# Editing a nanobody against a leucine-rich site on a MerR family regulator

A single phenylalanine is the most distinctive feature of this site. It is the only aromatic residue on a surface made mostly of leucines, with a methionine and a valine further along and charged residues scattered among them. The target is a MerR family transcriptional regulator from Burkholderiales, possibly one domain of the full protein. MerR family proteins are typically DNA-binding regulators of transcription. The binder is a nanobody, a single antibody domain with three variable loops (CDR1 to CDR3).

Target sequence: MSTHFYTPPDVLEAQALSLEELARACRMDSHWVIERVSTGILQCDAGCDAQNLSAHTSWRFSTHTVIRARRIADLERIFDADPQLAALTADLMEEVRQLRKQIKA

Starting nanobody sequence: EVQLQASGGGFVQPGGSLRLSCAASGATGGFNAMGWFRQAPGKEREFVSAIGLGESDTHYYADSVKGRFTISRDNSKNTVYLQMNSLRAEDTATYYCAWILVDLGLRPYFYWGQGTQVTVSS

Structure prediction before any mutation:
């Protein structure tokens, strides 16, 4: 028997990805990830020392960030794209996705 | 089809100002944003600024232009403006506007305007 109107937060239970794991999930190298964090396109979700951003071996990235990063990476590849355009487009895609969930509900 | 009309480029001395505008026509519905990009001869195209066209006017600037450039919008005219102050020689480039539309199927569409030349001459 189950009554599941609430699912445990996947972000809290899912493994947070390391820098190298995120790069692999995006099919990019680690320098790509480092650059996108340094420019604010991606957010480091845990293990970040604001005073020493070069200590990236402790960086961890949530599932939400992983999904967003993969969208950005794909958009950059498809359009040979400027990273900021890809980031803006990924934000618009997330807004559309949320709207679609509301309509289907 | 979306058509973009960019204007406002020109020749200006260092420290001067210009205001670019980009008007979009033909687009309806969906989620929209507009952005400015620039390309100097022999360099890669780079992002300058962008603004969302929905309820939120969330906006972004490249670090190289923060504090000097201001993006704004007039949604009633489907137009975005870039106020460029404190211009420097390194701001010399062809400036392009882009319109981003994402449909309900999560498909992105990108439309590029004709470039407008900005020349900052010492």
């Amino acid at each position: 028997m189950s009554t599941h109107f609430y699912t445990p937060p996947d972000v809290l239970e899912a493994q947070a990805l390391s820098l190298e794991e995120l790069a692999r999930a995006c099919r990019m190298d680690s320098h790509w990830v480092i650059e996108r964090v340094s420019t604010g396109i991606l957010q480091c979700d845990a293990g970040c020392d604001a005073q020493n951003l070069s200590a990236h071996t402790s960086w961890r990235f949530s599932t939400h960030t992983v999904i967003r990063a993969r969208r950005i990476a794909d958009l950059e590849r498809i359009f040979d794209a400027d990273p900021q355009l890809a980031a803006l487009t990924a934000d618009l895609m997330e807004e559309v996705r949320q709207l679609r969930k509301q309509i289907k509900a | 089809e979306v058509q973009l009309q960019a204007s406002g480029g020109g020749f200006v001395q260092p420290g001067g100002s210009l205001r670019l505008s980009c008007a979009a026509s033909g687009a309806t519905g969906g989620f929209n944003a507009m952005g400015w990009f620039r390309q100097a001869p022999g360099k890669e195209r780079e992002f300058v600024s962008a603004i969302g066209l929905g309820e939120s006017d969330t906006h972004y600037y490249a670090d190289s232009v923060k504090g000097r450039f201001t993006i704004s919008r007039d949604n009633s005219k489907n137009t975005v403006y870039l106020q460029m102050n404190s211009l420097r020689a390194e701001d010399t480039a062809t400036y392009y506007c882009a319109w981003i539309l994402v449909d309900l199927g999560l498909r992105p569409y990108f439309y590029w305007g004709q470039g407008t030349q900005v020349t900052v001459s010492s």

Every structure below, and every rise, fall or tie, is a computational estimate rather than a measurement. Residues are numbered sequentially along each chain, so nanobody numbers may differ from standard antibody schemes.

The phenylalanine is the target's Phe79. Near it are the target's Leu75 and Leu85, followed by Leu88, Leu92, Met93 and Val96. Asp80, Asp82, Asp91, Glu95, Arg97 and Arg100 supply the charge. In the starting model, the nanobody's CDR3 did most of the work: Ile100, Val102, Leu106, Pro108 and Phe110 all touched this greasy surface, while the backbone of Leu104 hydrogen-bonded to the target's Arg100. Phe31 and Ala33 in CDR1 contributed, as did the framework residues Phe37, Phe47 and Tyr60.

## CDR3 along the leucine face

The first mutant was V102W, in the middle of CDR3. It is predicted to bind far worse, so the starting design stayed in place. Val102 had sat against the target's Leu92, Met93 and Val96. With tryptophan the model found no trustworthy placement, so there are no new contacts to read. The likely problem is size: tryptophan is much bulkier than valine.

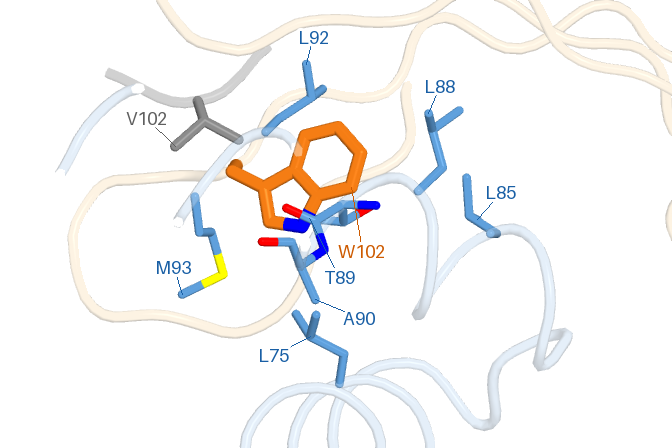
Close-up of V102W laid onto the earlier design's pose, with the old side chain gray, the new one orange and the target's residues blue, among them Leu88, Leu92 and Met93. Dashes in these pictures mark polar contacts in a single prediction; the description keeps to bonds found in a majority of the models.

Next came F110W, near the end of CDR3. This mutant scores above the starting design and became the best design so far. Phe110 had touched the target's Phe79 and Leu85. Trp110 kept both, added Leu75 and Thr89, and formed a hydrogen bond to Thr89. A larger aromatic side chain that can also hydrogen-bond probably suits this mixed patch better.

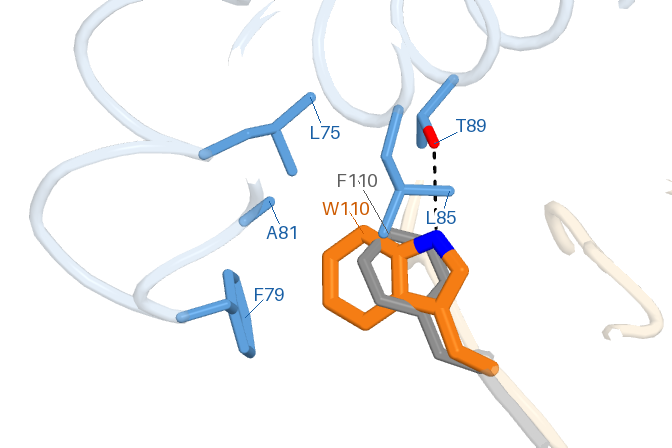
Close-up of F110W beside the target's Leu75, Phe79, Ala81, Leu85 and Thr89.

V102I, built on the Trp110 design, is a much gentler edit than tryptophan. Its predicted effect is still negative, and it was not kept. Ile102 touched the same three target residues as valine had, but the nanobody's Ile100 lost its contact with Thr89. Isoleucine is only slightly larger than valine, so the fit here may be tight.

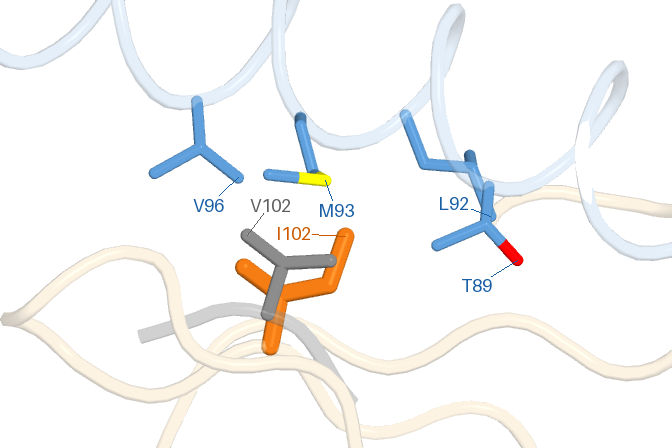
Close-up of V102I beside the target's Thr89, Leu92, Met93 and Val96.

V102F put an aromatic ring at the same position. It is predicted to be strongly deleterious, and the best design so far was unchanged. Phe102 reached Thr89, Leu92 and Met93 but lost Val96. Elsewhere, Phe37 and Phe47 gained contacts with the target, while Phe31, Ile100 and Leu106 each lost one. As with tryptophan, the extra bulk is the plausible cause, and the gains elsewhere did not make up for it.

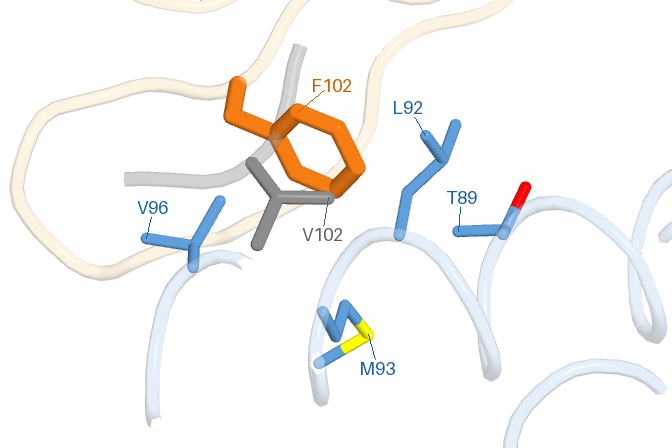
Close-up of V102F beside the target's Thr89, Leu92, Met93 and Val96.

L106H moved to a leucine that rested on the target's Met93, Val96 and Arg97. The mutant scores below the best design so far and was dropped. His106 had no lasting contact with the target, and the backbone hydrogen bond from Leu104 to Arg100 disappeared too. Thr58 gained a hydrogen bond to Glu95, which was evidently not enough. Histidine is more polar than leucine, a poor match for Met93 and Val96.

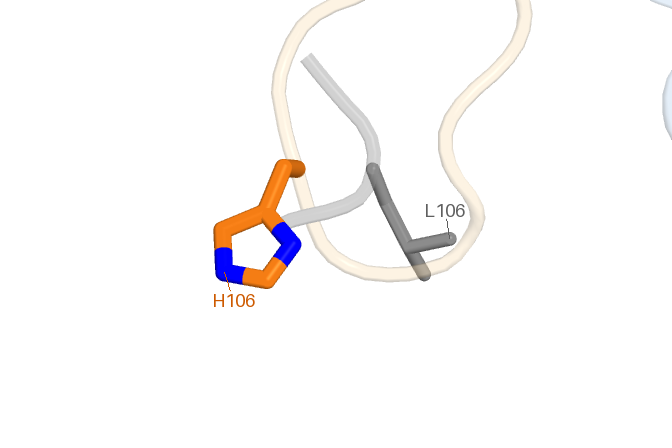
Close-up of L106H, with the old binder laid onto the new pose and no target residue near enough to be drawn.

## Around the target's Phe79

W110I swapped the new tryptophan for a branched aliphatic residue. It is predicted to bind worse, so Trp110 stayed. Ile110 kept only Leu85, losing Leu75, Phe79, Thr89 and the hydrogen bond. Isoleucine is greasy enough, but it is smaller, has no ring and cannot hydrogen-bond through its side chain.

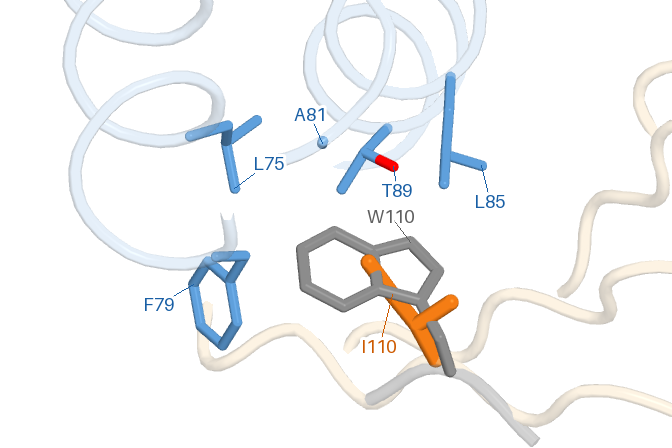
Close-up of W110I beside the target's Leu75, Phe79, Ala81, Leu85 and Thr89.

N32S/W110I paired that same edit with one in CDR1. The double mutant is expected to hurt binding badly, and neither edit was carried forward. Ser32 only grazed the target's Leu92, just as Asn32 had. Ile110 this time touched Phe79 alone, and small gains by Phe31, Phe47 and Tyr60 did not rescue the design. W110I was already unfavorable by itself, so N32S may have added to the cost, though its contacts do not show how.

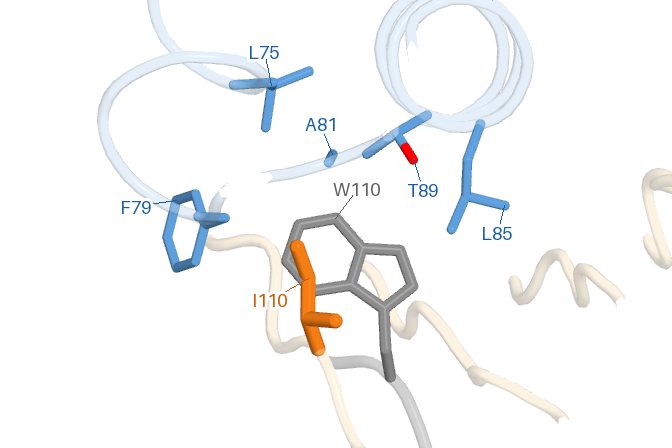
Close-up of W110I in the N32S/W110I mutant, beside the target's Leu75, Phe79, Ala81, Leu85 and Thr89.

P108I changed the CDR3 proline that lay against the target's Leu75, Phe79 and Met93. The mutant scores below the best design so far, which kept its proline. Ile108 held on to Phe79 and Met93 and exchanged Leu75 for Thr89, while Phe31 and Leu106 each picked up a contact. On contacts alone this looks like an even trade, so they do not explain the loss. Proline's rigidity may matter to the loop, but that is a guess.

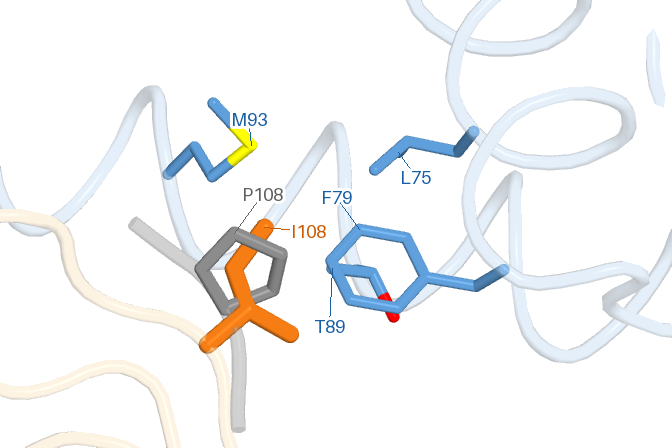
Close-up of P108I beside the target's Leu75, Phe79, Thr89 and Met93.

## CDR1, CDR2 and their CDR3 neighbours

F31Y/G52P altered CDR1 and CDR2 together. The pair is predicted to be beneficial, and both edits joined Trp110 in the best design so far. Tyr31 touched the target's Val96 and Leu99, as Phe31 had. Gly52 had made no steady contact, whereas Pro52 rested on Leu88. Phe47 and Tyr60 also gained contacts, while Ile100 and Leu106 lost some. The new nonpolar contact at 52 is a reasonable candidate for the gain, but the two edits were never separated.

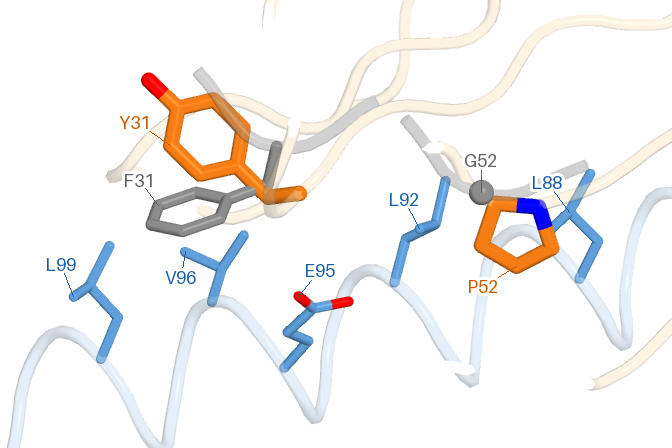
Close-up of F31Y/G52P beside the target's Leu88, Leu92, Glu95, Val96 and Leu99.

D103F replaced a small acidic residue next to Val102 with a large aromatic one. It is predicted to bind far worse, and Asp103 was retained. Asp103 had only brushed the target's Val96, so little direct contact was at stake. The bound arrangement of the mutant could not be modelled reliably, which leaves the cause open; the sheer change in size and charge is one possibility.

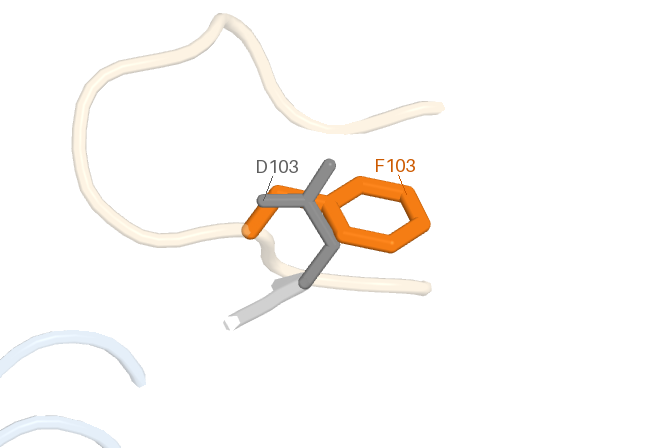
Close-up of D103F laid onto the earlier design's pose, with no target residue near enough to be drawn.

L104G/P108G stripped two CDR3 side chains down to glycine. The predicted effect is negative, and the best design so far kept both original residues. Gly104 still made the hydrogen bond to Arg100, as expected for a bond that comes from the backbone. Pro108 had touched Leu75, Phe79, Thr89 and Met93, and Gly108 did little more than graze Met93. That lost surface probably contributed, although the shared result cannot be assigned to one edit.

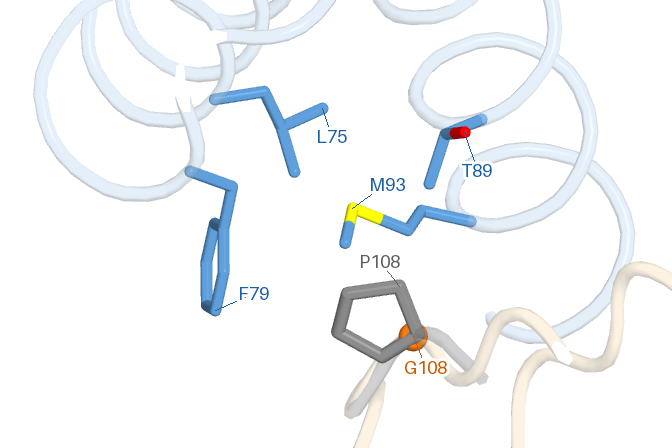
Close-up of P108G in the L104G/P108G mutant, beside the target's Leu75, Phe79, Thr89 and Met93.

A33P/A50S edited two alanines, one in CDR1 and one in CDR2. This mutant scores far below the best design so far, and both alanines stayed. Ala33 had rested on the target's Leu88, and Ala50 had lightly touched the same leucine. No dependable pose came out for the double mutant. Proline's restricted backbone might disturb CDR1, but the two edits cannot be told apart.

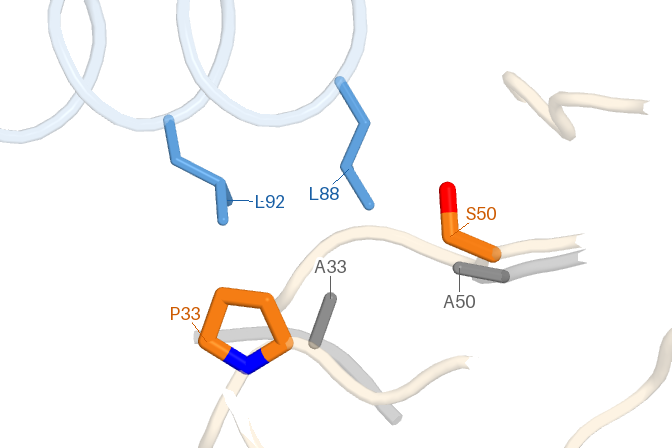
Close-up of A33P/A50S laid onto the earlier design's pose, beside the target's Leu88 and Leu92.

N32M returned to CDR1 with a long, greasy side chain. It is predicted to be neutral, so the best design so far kept Asn32. Asn32 had only skimmed Leu92, whereas Met32 touched Leu92, Glu95 and Val96, and Leu104 gained a contact with Arg100. More contact brought no predicted benefit. Perhaps placing a greasy chain beside charged Glu95 offset what was gained on Leu92 and Val96.

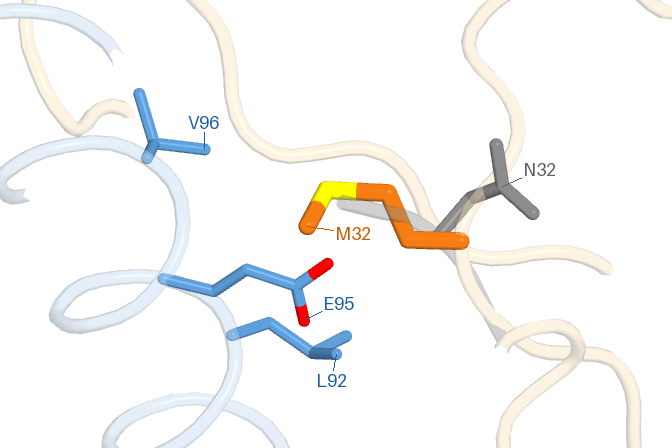
Close-up of N32M beside the target's Leu92, Glu95 and Val96.

A50P tested proline at the CDR2 alanine on its own. It is predicted to bind worse and went no further. Pro50 lost even the light touch on Leu88. Leu53 gained Leu92 and Glu95, and Leu106 gained Arg97, but Phe47 let go of Asp82 and Leu85, and Pro108 let go of Met93. The larger, stiffer residue may have shifted its surroundings, a change that did not pay off overall.

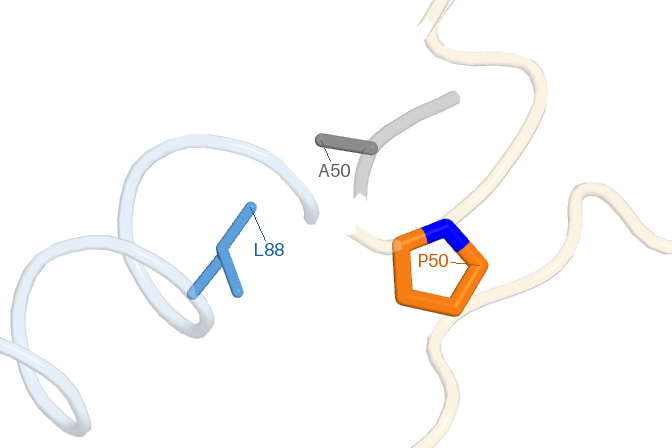
Close-up of A50P beside the target's Leu88.

## The middle of CDR3 and the residues beside it

V102Q offered the central valine's position a polar side chain. It is expected to hurt severely, and Val102 remained. The contacts at stake were again Leu92, Met93 and Val96, and the model gave no reliable pose to replace them. Glutamine is both longer and more polar than valine, and either property could count against it on this nonpolar patch.

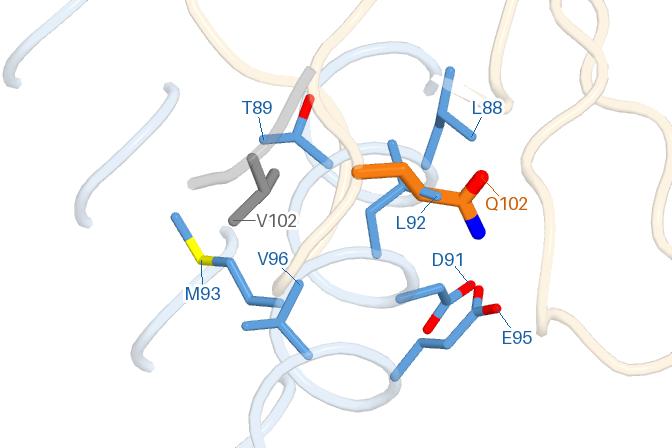
Close-up of V102Q laid onto the earlier design's pose, beside target residues including Leu88, Leu92, Met93 and Val96.

A50V/L106I combined two conservative-looking edits in CDR2 and CDR3. The mutant is predicted to be strongly deleterious, and neither edit was adopted. Ala50 had lightly touched Leu88, and Leu106 had covered Met93 and Val96. No credible placement was found for the pair. Valine is bulkier than alanine and isoleucine is shaped differently from leucine, but nothing here shows which edit did the damage.

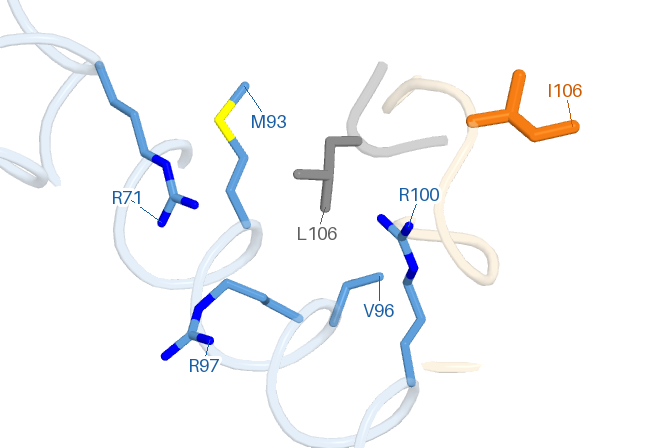
Close-up of L106I in the A50V/L106I mutant, laid onto the earlier design's pose, beside the target's Arg71, Met93, Val96, Arg97 and Arg100.

Y31A cut the CDR1 tyrosine back to a methyl group. This mutant is predicted to bind better and became the best design so far. Tyr31 had touched Val96 and Leu99, while Ala31 settled against Leu92 and Glu95. The contacts do not clearly explain the gain. One inference is that a small residue lets CDR1 sit more comfortably here than a bulky ring does.

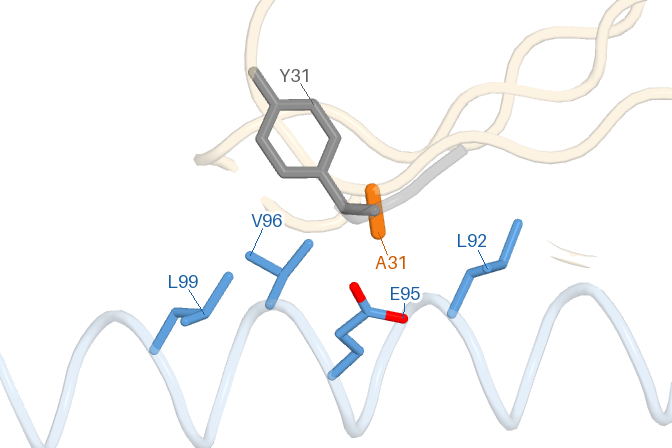
Close-up of Y31A beside the target's Leu92, Glu95, Val96 and Leu99.

I100A made a similar truncation in CDR3. Its predicted effect is strongly negative, so Ile100 stayed. Ile100 had rested on the target's Leu85 and Leu88, and with alanine the modelled pose was no longer dependable. Losing most of a greasy side chain that faced two leucines is the likely reason.

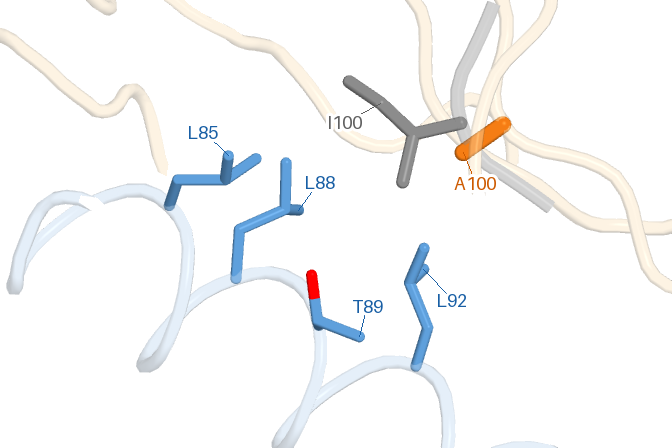
Close-up of I100A laid onto the earlier design's pose, beside the target's Leu85, Leu88, Thr89 and Leu92.

The best design overall was therefore the Y31A mutant, which differs from the start by F31A, G52P and F110W. It is predicted to bind far better than the starting nanobody, with moderate confidence in the modelled interface.

Final nanobody sequence: EVQLQASGGGFVQPGGSLRLSCAASGATGGANAMGWFRQAPGKEREFVSAIPLGESDTHYYADSVKGRFTISRDNSKNTVYLQMNSLRAEDTATYYCAWILVDLGLRPYWYWGQGTQVTVSS

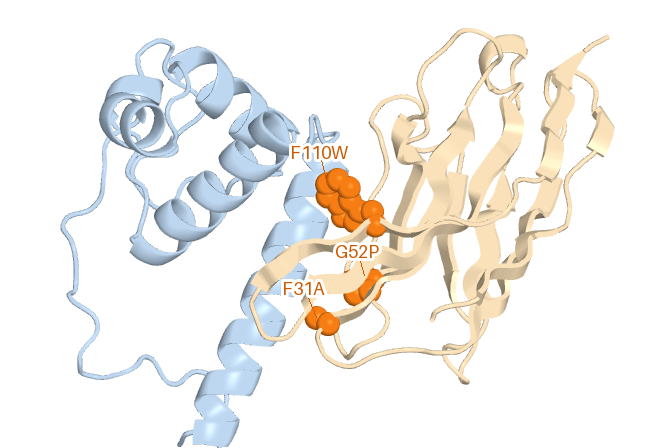
The whole final complex, with the target pale blue, the binder pale orange and the side chains that differ from the start shown as orange spheres.

## What this target wants from a binder

The predictions favor a CDR3 that lays nonpolar side chains of well-chosen size along the target's leucine face. At 102 they favor valine: every replacement tried was larger, and all were predicted to be worse, even isoleucine. At 100 they favor isoleucine over alanine, so trimming is no safer than adding bulk. At 106 leucine looks better than histidine; isoleucine was tried only alongside A50V, so the case against it is weaker.

Near the target's Phe79, the predictions favor tryptophan at 110, which combines a broad aromatic surface with a hydrogen bond to Thr89. Proline is favored at 108 over isoleucine, and probably over glycine, which was tested only with L104G. The backbone hydrogen bond from 104 to Arg100 survived the loss of the side chain.

In the other loops, small residues did well. Alanine at 31 was favored over tyrosine, though never compared directly with the original phenylalanine. Alanine at 50 was favored over proline, and mutants with serine or valine there also did poorly, each alongside a second edit. Proline at 52 is promising but arrived with F31Y. Position 32 gained nothing from extra greasy contact.

What to avoid, on these predictions, is extra bulk at 102, a polar side chain at 102 or 106, and a large aromatic at 103. The framework residues Phe37, Phe47 and Tyr60 also touch the target but were never edited. Nor was Glu44, which lies near the target's like-charged Asp80 and might be worth testing as a neutral or basic residue.